Interviewer: The target is a bacterial DUF433 domain-containing protein.

Target sequence: MATQLQYRFLESRPGSNYRQLWIKGRHMRAEVLYRLSAGPEPRTPEEIAEDYDLPVDAVVEAIDYASRNQELLNAERSREETRMRRLGLDRPPYVPASDMPAE

Starting minibinder: SIDPEEYILLQFKRQFRKNKDYVLKYLNSLEKFIEVIDLMIKIVKINIKKENVFDPDVIDEILLVFKKDIKRKLKKKSPKEVFIEYFIDD

This is the structural model for those sequences.
């Protein structure tokens, strides 16, 4: 158990709205991998790795990171929920400013 | 409470419902149904990004996760079953 964490597969995204770490080179926050493993339809790290073409060690590292940083992840989720309430996006109907074209 | 995932999922379901007659043409082919899903994801992605409310990388992430979830369900269910269960019955 290291006193200083070094992550092989995770990186910060300073330009994003999130302080939490992301899988290097992917559009995937560590929080998302945690929710896939611990959500209502939980998946094993091996299943997640297969579905998303990731090393299993990357998935395990992301889940471990997320489990250790729940306060940060919860705060960022709460911030997004607050933004959605402020913008009125948390209520039906959830309609964008313009209609989408049909094919 | 609602987060970006729930919002974007609802916009995707709306896209399918608005294009129901088009989607119905492709329920007999897994490959074509996946192409329809990709088209609808592209449209939703463009429109959500125009709102400038969410981090673009988060939008990409959510839609990727959703696509993979649909593909996982399609291993066990036909395109028709997935279409009815997840896009019509809401």
């Amino acid at each position: 158990m290291a006193t200083q964490l070094q992550y092989r597969f995770l990186e910060s995204r300073p330009g994003s709205n999130y302080r939490q770490l992301w899988i290097k080179g992917r559009h995937m926050r560590a929080e998302v991998l945690y929710r896939l493993s611990a959500g209502p339809e939980p998946r094993t790290p091996e299943e997640i790795a297969e579905d998303y073409d990731l090393p299993v060690d990357a998935v395990v590292e992301a889940i471990d990171y997320a489990s250790r940083n729940q306060e940060l992840l919860n705060a960022e989720r709460s911030r997004e929920e607050t933004r959605m309430r402020r913008l009125g996006l948390d209520r039906p109907p959830y309609v964008p400013a313009s209609d989408m074209p049909a094919e | 409470s609602i987060d970006p995932e729930e919002y974007i999922l609802l916009q995707f379901k709306r896209q399918f419902r608005k294009n129901k007659d088009y989607v119905l043409k492709y329920l007999n082919s897994l490959e074509k149904f996946i192409e329809v899903i990709d088209l609808m994801i592209k449209i939703v992605k463009i429109n959500i990004k125009k709102e400038n409310v969410f981090d673009p990388d988060v939008i990409d992430e959510i839609l990727l996760v959703f696509k993979k979830d649909i593909k996982r369900k399609l291993k066990k269910k036909s395109p028709k079953e997935v279409f009815i269960e997840y896009f019509i019955d809401d």

Designer: All structures and binding changes here are computed predictions, and none is confirmed by measurement.

Interviewer: What does S1D do to the binder?

Designer: It is predicted to diminish binding. S1, at the binder's tip, hydrogen-bonds to target E81, and the variant has no reliable placement. Aspartate may be repelled by that glutamate. The starting design remains the template, the running best on which each trial builds.

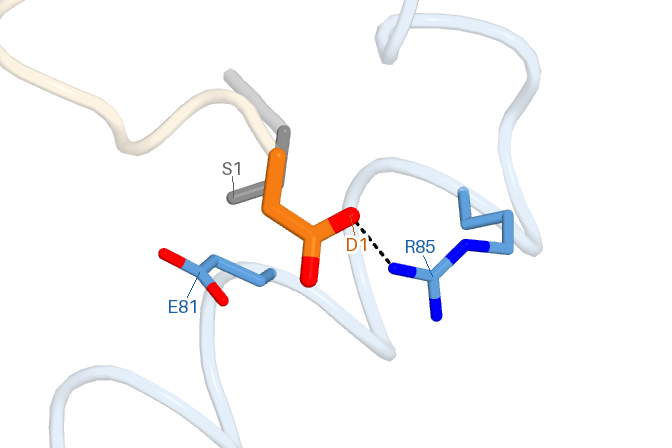
S1D near target E81 and R85, with the old side chain gray, the new one orange and target residues blue. These views use one predicted model apiece and draw its polar contacts as dashes; only those that persist from model to model count as bonds in the text.

Interviewer: How about Y7I/E61Q/R72I?

Designer: That ranks far lower. In the template, Y7 of helix 1 rests against target M84, L89 and Y94, while in helix 3, E61 pairs with target R29 and R72 with target D51. Removing a ring and those salt bridges leaves no convincing complex, though I can't separate their effects.

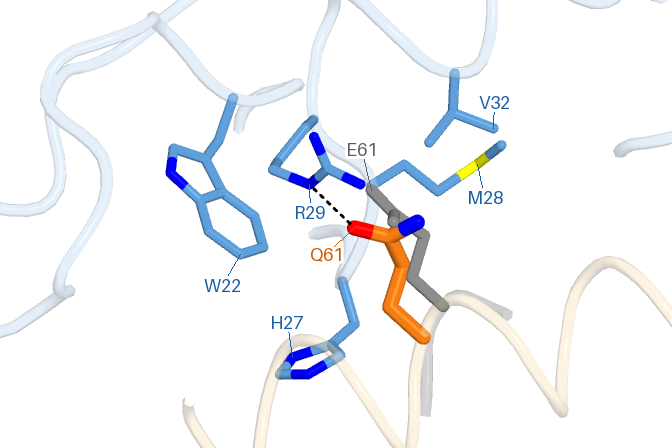
E61Q with target W22, H27, M28, R29 and V32.

Interviewer: And L64R/K68L?

Designer: The pair ranks lower, and its docking is uncertain. Both original side chains lie along helix 3 against target Y52. Arginine may cover that ring less well than leucine, or the change at 68 may be responsible.

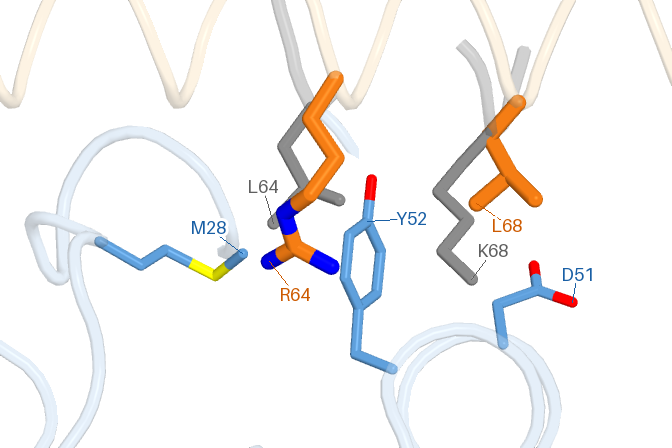
L64R/K68L beside target M28, D51 and Y52.

Interviewer: What happens with D55V/V65I?

Designer: Predicted binding diminishes sharply, with no dependable arrangement. D55, in the loop before helix 3, hydrogen-bonds to the backbone of target N17, which a valine side chain cannot do. V65 touches target Y52, where isoleucine might be crowded.

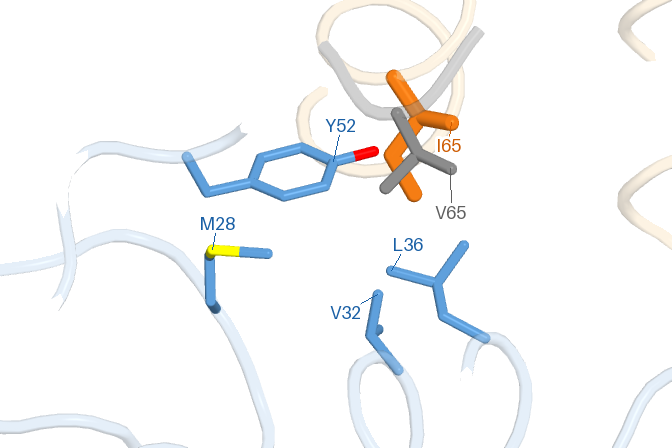
V65I among target M28, V32, L36 and Y52.

Interviewer: What about R72H?

Designer: It is predicted to boost binding and becomes the template. R72 forms a salt bridge with target D51 but also presses its positive charge against target R43. Histidine, mostly neutral, keeps the R43 contact, presumably without the repulsion. Meanwhile binder K75 takes over the pairing with D51.

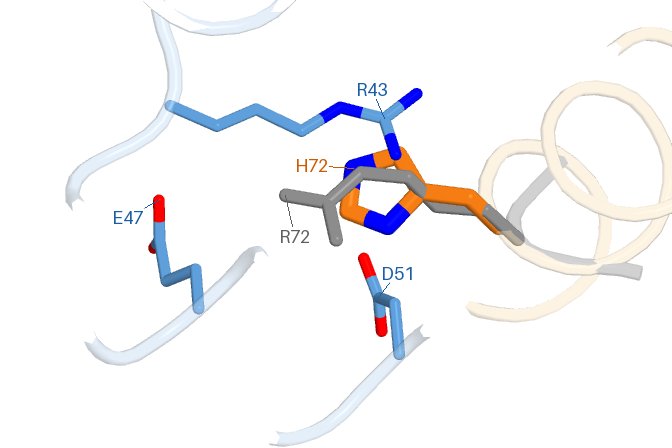
R72H near target R43, E47 and D51.

Interviewer: How does D3E/D57N compare?

Designer: It ranks about level, so the template stays. Near the binder's tip, the longer E3 reaches target R35 and R77 for salt bridges but remains close to negative E81. N57 in helix 3 keeps its contacts with target W22 and H27 while losing the salt bridge to R13. Gains and losses may cancel.

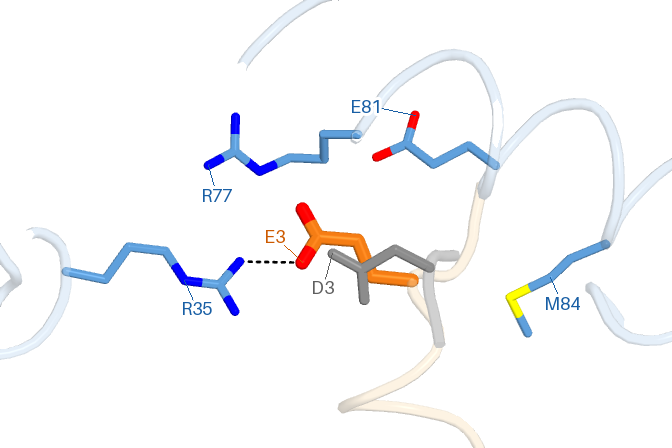
D3E with target R35, R77, E81 and M84.

Interviewer: And V58A?

Designer: It ranks much lower. V58, early in helix 3, nestles against target Y18, W22 and R29. Alanine probably leaves that patch underfilled, and the binder no longer finds a clear position. As a lone mutation, it points directly to this valine's importance.

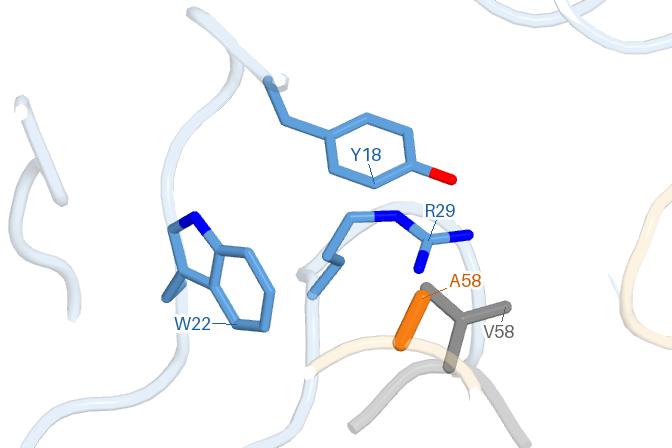
V58A beside target Y18, W22 and R29.

Interviewer: What comes of V65W/H72E?

Designer: A large predicted loss of binding, with no trustworthy complex. V65 only grazes target M28, V32 and Y52, but that need not mean a tryptophan fits. Glutamate at 72 could attract target R43, yet also be repelled by nearby D51. Either mutation could be at fault.

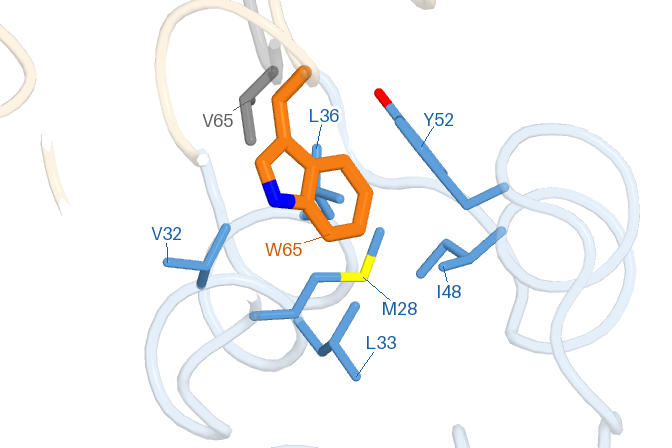
V65W among target M28, V32, L36, I48 and Y52.

Interviewer: How does K18F/Y22R fare?

Designer: It ranks far below the template. These binder positions meet the target's tail: K18 touches A97, and Y22 lies against M100, P101 and E103. Losing the tyrosine ring could matter, but the variant's placement is too uncertain for contacts to explain the drop.

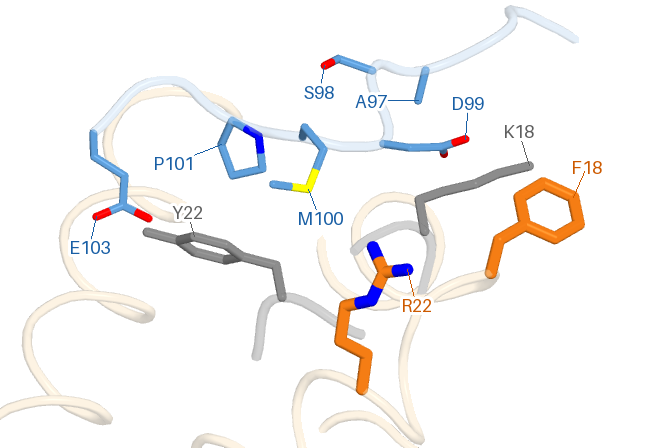
K18F/Y22R laid onto the earlier design's pose, with target A97, M100, P101 and E103.

Interviewer: And P4K/Y22L/F54R?

Designer: Together they are predicted to diminish binding, and the binder shifts. K4 in helix 1 keeps proline's contact with target M84 and adds a salt bridge to E80, while L22 lets go of the target's tail. In the loop, F54 lies against M84, whereas R54 brings positive charge near target R83. Binder V53 also loses its backbone hydrogen bond to R83. The losses seem to outweigh the new salt bridge.

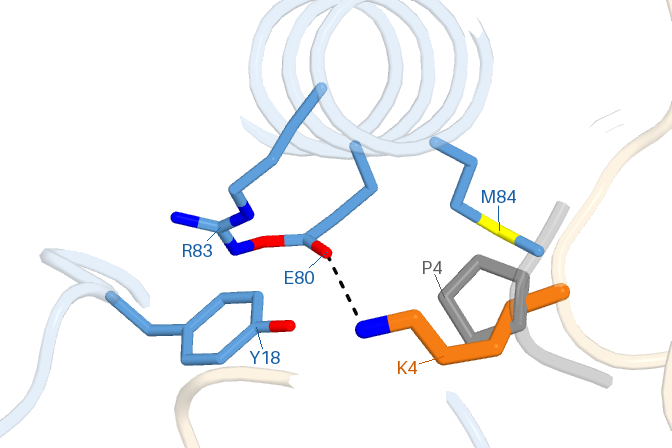
P4K with target Y18, E80, R83 and M84.

Interviewer: What does S1Q/I2Y/E61Y give?

Designer: A far lower rank and no settled binding mode. In the template, S1 brushes target E81 and R85, and I2 touches M84 and D90. Binder E61 both pairs with target R29 and hydrogen-bonds to its backbone. Tyrosine lacks the charge for that pairing, though the larger residues at the tip may contribute too.

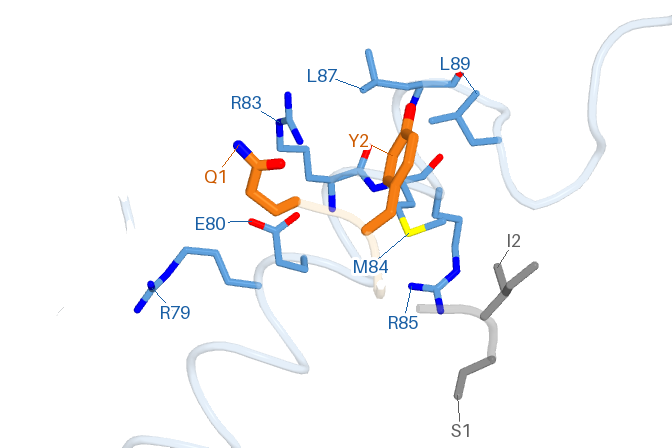
S1Q/I2Y laid onto the earlier design's pose, near target E80, R83, M84 and R85.

Interviewer: What about I43V/E61W?

Designer: Predicted binding diminishes greatly, and the model cannot place the binder with confidence. I43 in helix 2 has no consistent target contact, so I suspect tryptophan, which puts a bulky neutral ring where glutamate meets target R29. Every replacement of E61 so far accompanies a large drop, although none is isolated.

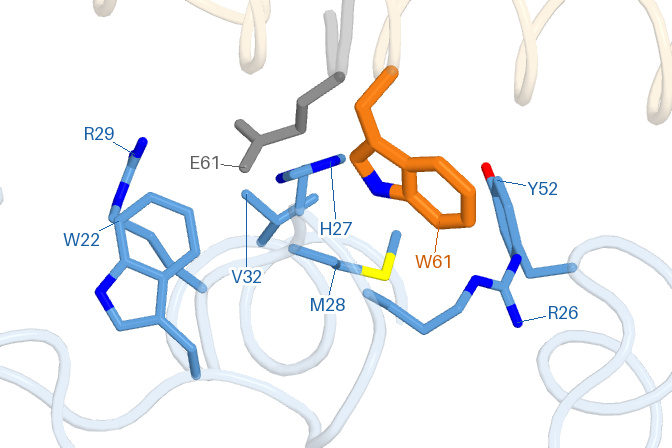
E61W with target H27, M28, R29, V32 and Y52.

Interviewer: How does R14L/D55E do?

Designer: Its rank is essentially unchanged, and it isn't kept. L14 in helix 1 settles against target P93, which arginine only skims. D55 touches target Y18, and the longer E55 adds hydrogen bonds to S16 and N17. Elsewhere, binder D57 loses its salt bridge to target R13, among other changes, so extra contacts need not mean a net gain.

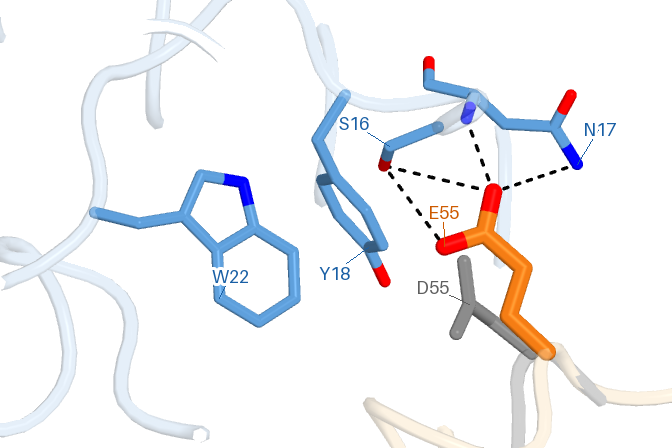
D55E near target S16, N17, Y18 and W22.

Interviewer: And K18Q/D55E?

Designer: This pair ranks higher and is the new template. E55 again hydrogen-bonds to target S16 and the N17 backbone, while Q18 trades lysine's contact with target A97 for a faint one with V95. Glutamate's reach plausibly suits that target loop. Still, D55E gives no gain alongside R14L, so I can't credit it alone.

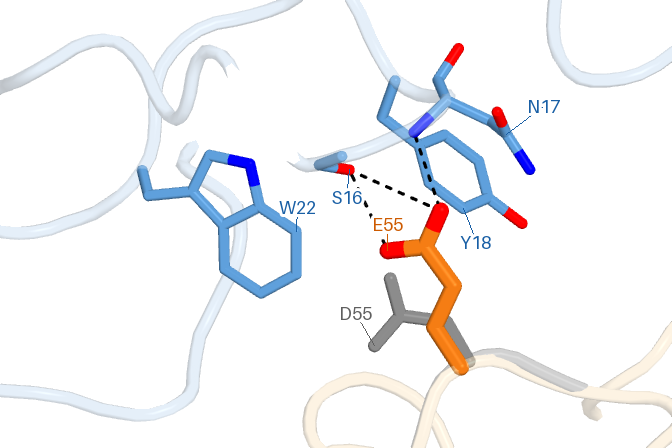
D55E beside target S16, N17, Y18 and W22.

Interviewer: What does I88L change?

Designer: The rank holds steady, as does the template. Neither residue at this helix 4 position keeps up a target contact, and their chemistry is much alike.

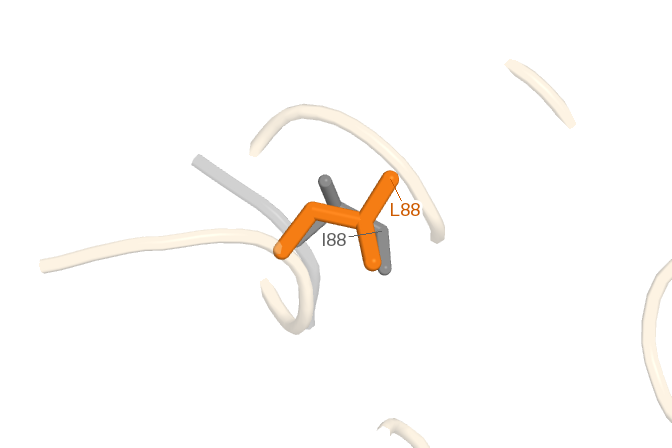
I88L, with no target residue close enough to be drawn.

Interviewer: And V53H?

Designer: Predicted binding is about the same, so valine stays. Both loop residues touch target L89 and hydrogen-bond to R83 through their own backbone. That bond needs no particular side chain, which may explain the tolerance.

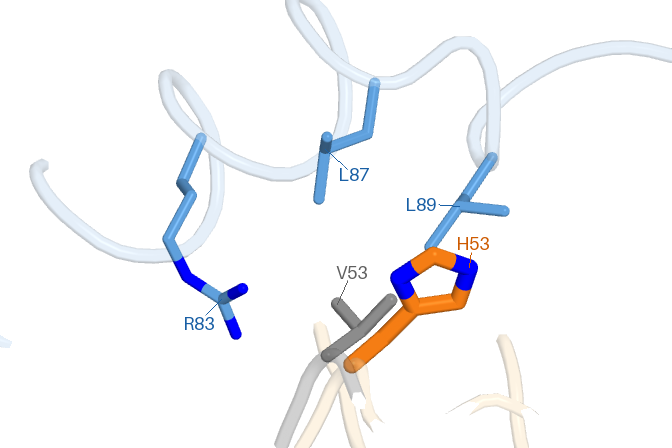
V53H with target R83, L87 and L89.

Interviewer: How about D3S/L39F/K68E?

Designer: The combination is predicted to boost binding and is carried forward. Serine removes D3's negative charge from beside target E81. F39 in helix 2 gives up leucine's contacts with the target's tail. E68 loses lysine's hydrogen bond to the target D51 backbone but still lies against Y52. Binder E55 and D60 gain hydrogen bonds to target N17 and H27, respectively. Relieved repulsion is a plausible cause, though no mutation is tested alone.

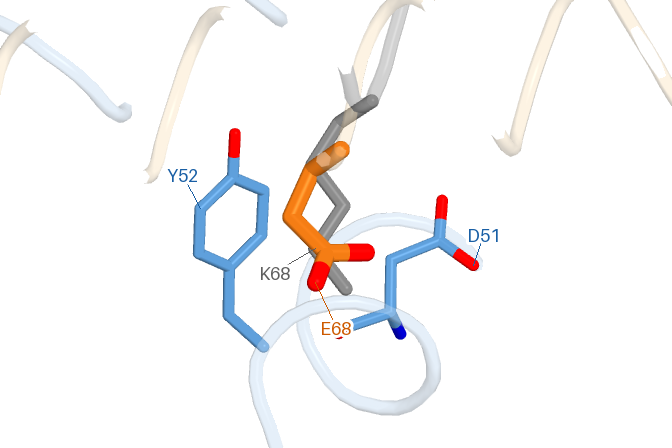
K68E beside target D51 and Y52.

Interviewer: And D57T?

Designer: It ranks on a par with the template and isn't adopted. Threonine still touches target W22 and H27 but loses the R13 salt bridge and the H27 hydrogen bond. Those polar contacts apparently add little net benefit.

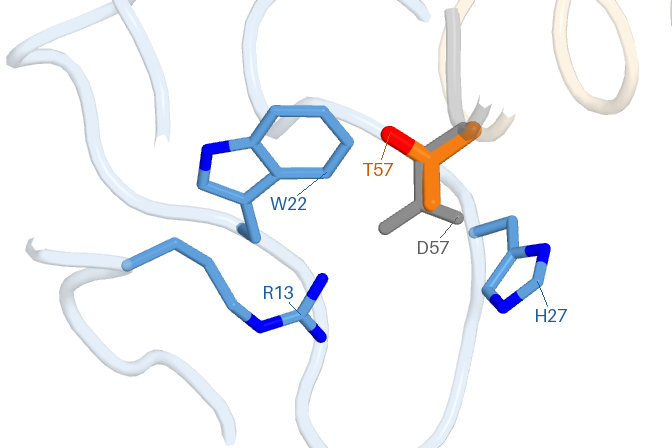
D57T with target R13, W22 and H27.

Interviewer: Which design comes out best overall?

Designer: The one carrying D3S/K18Q/L39F/D55E/K68E/R72H. It ranks far higher than the start, with a confidently predicted interface.

Its sequence: SISPEEYILLQFKRQFRQNKDYVLKYLNSLEKFIEVIDFMIKIVKINIKKENVFEPDVIDEILLVFKEDIKHKLKKKSPKEVFIEYFIDD

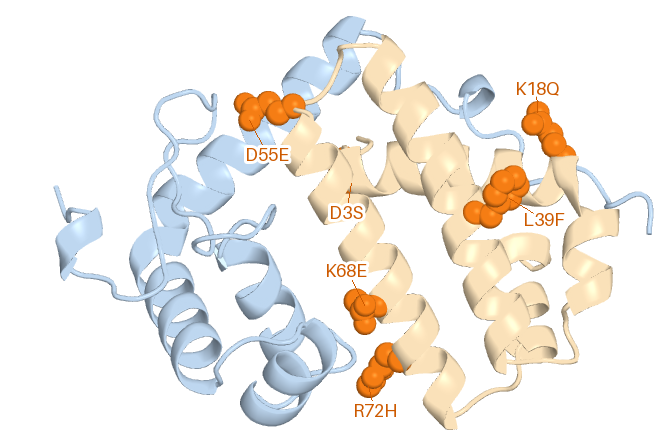
The final complex, with the target pale blue, the binder pale orange and side chains that differ from the start as orange spheres.

Interviewer: So what does this target want from a binder?

Designer: The predictions favor a helix 3 that combines compact hydrophobic residues with well-placed charges. V58 against target Y18 has the most direct support. Grouped mutations suggest keeping glutamate at 61 for target R29, leucine at 64 for Y52 and a small valine at 65 for V32. Binder D69, K73 and K75 pair with target R43, E41 and D51, though they are untested.

In the preceding loop, the models favor a hydrogen-bond acceptor such as E55 facing target S16 and N17. Binder P4, Y7 and F54 supply rings around target M84, and E5 meets target R29, R35 and R77. Positions 53, 57 and 88 tolerate the substitutions tried.

The predictions argue against shrinking V58 and, less directly, against neutralizing E61 or enlarging V65. They also disfavor like charges face to face, preferring histidine over arginine at 72, beside target R43, and serine over aspartate at 1, and perhaps 3, beside target E81.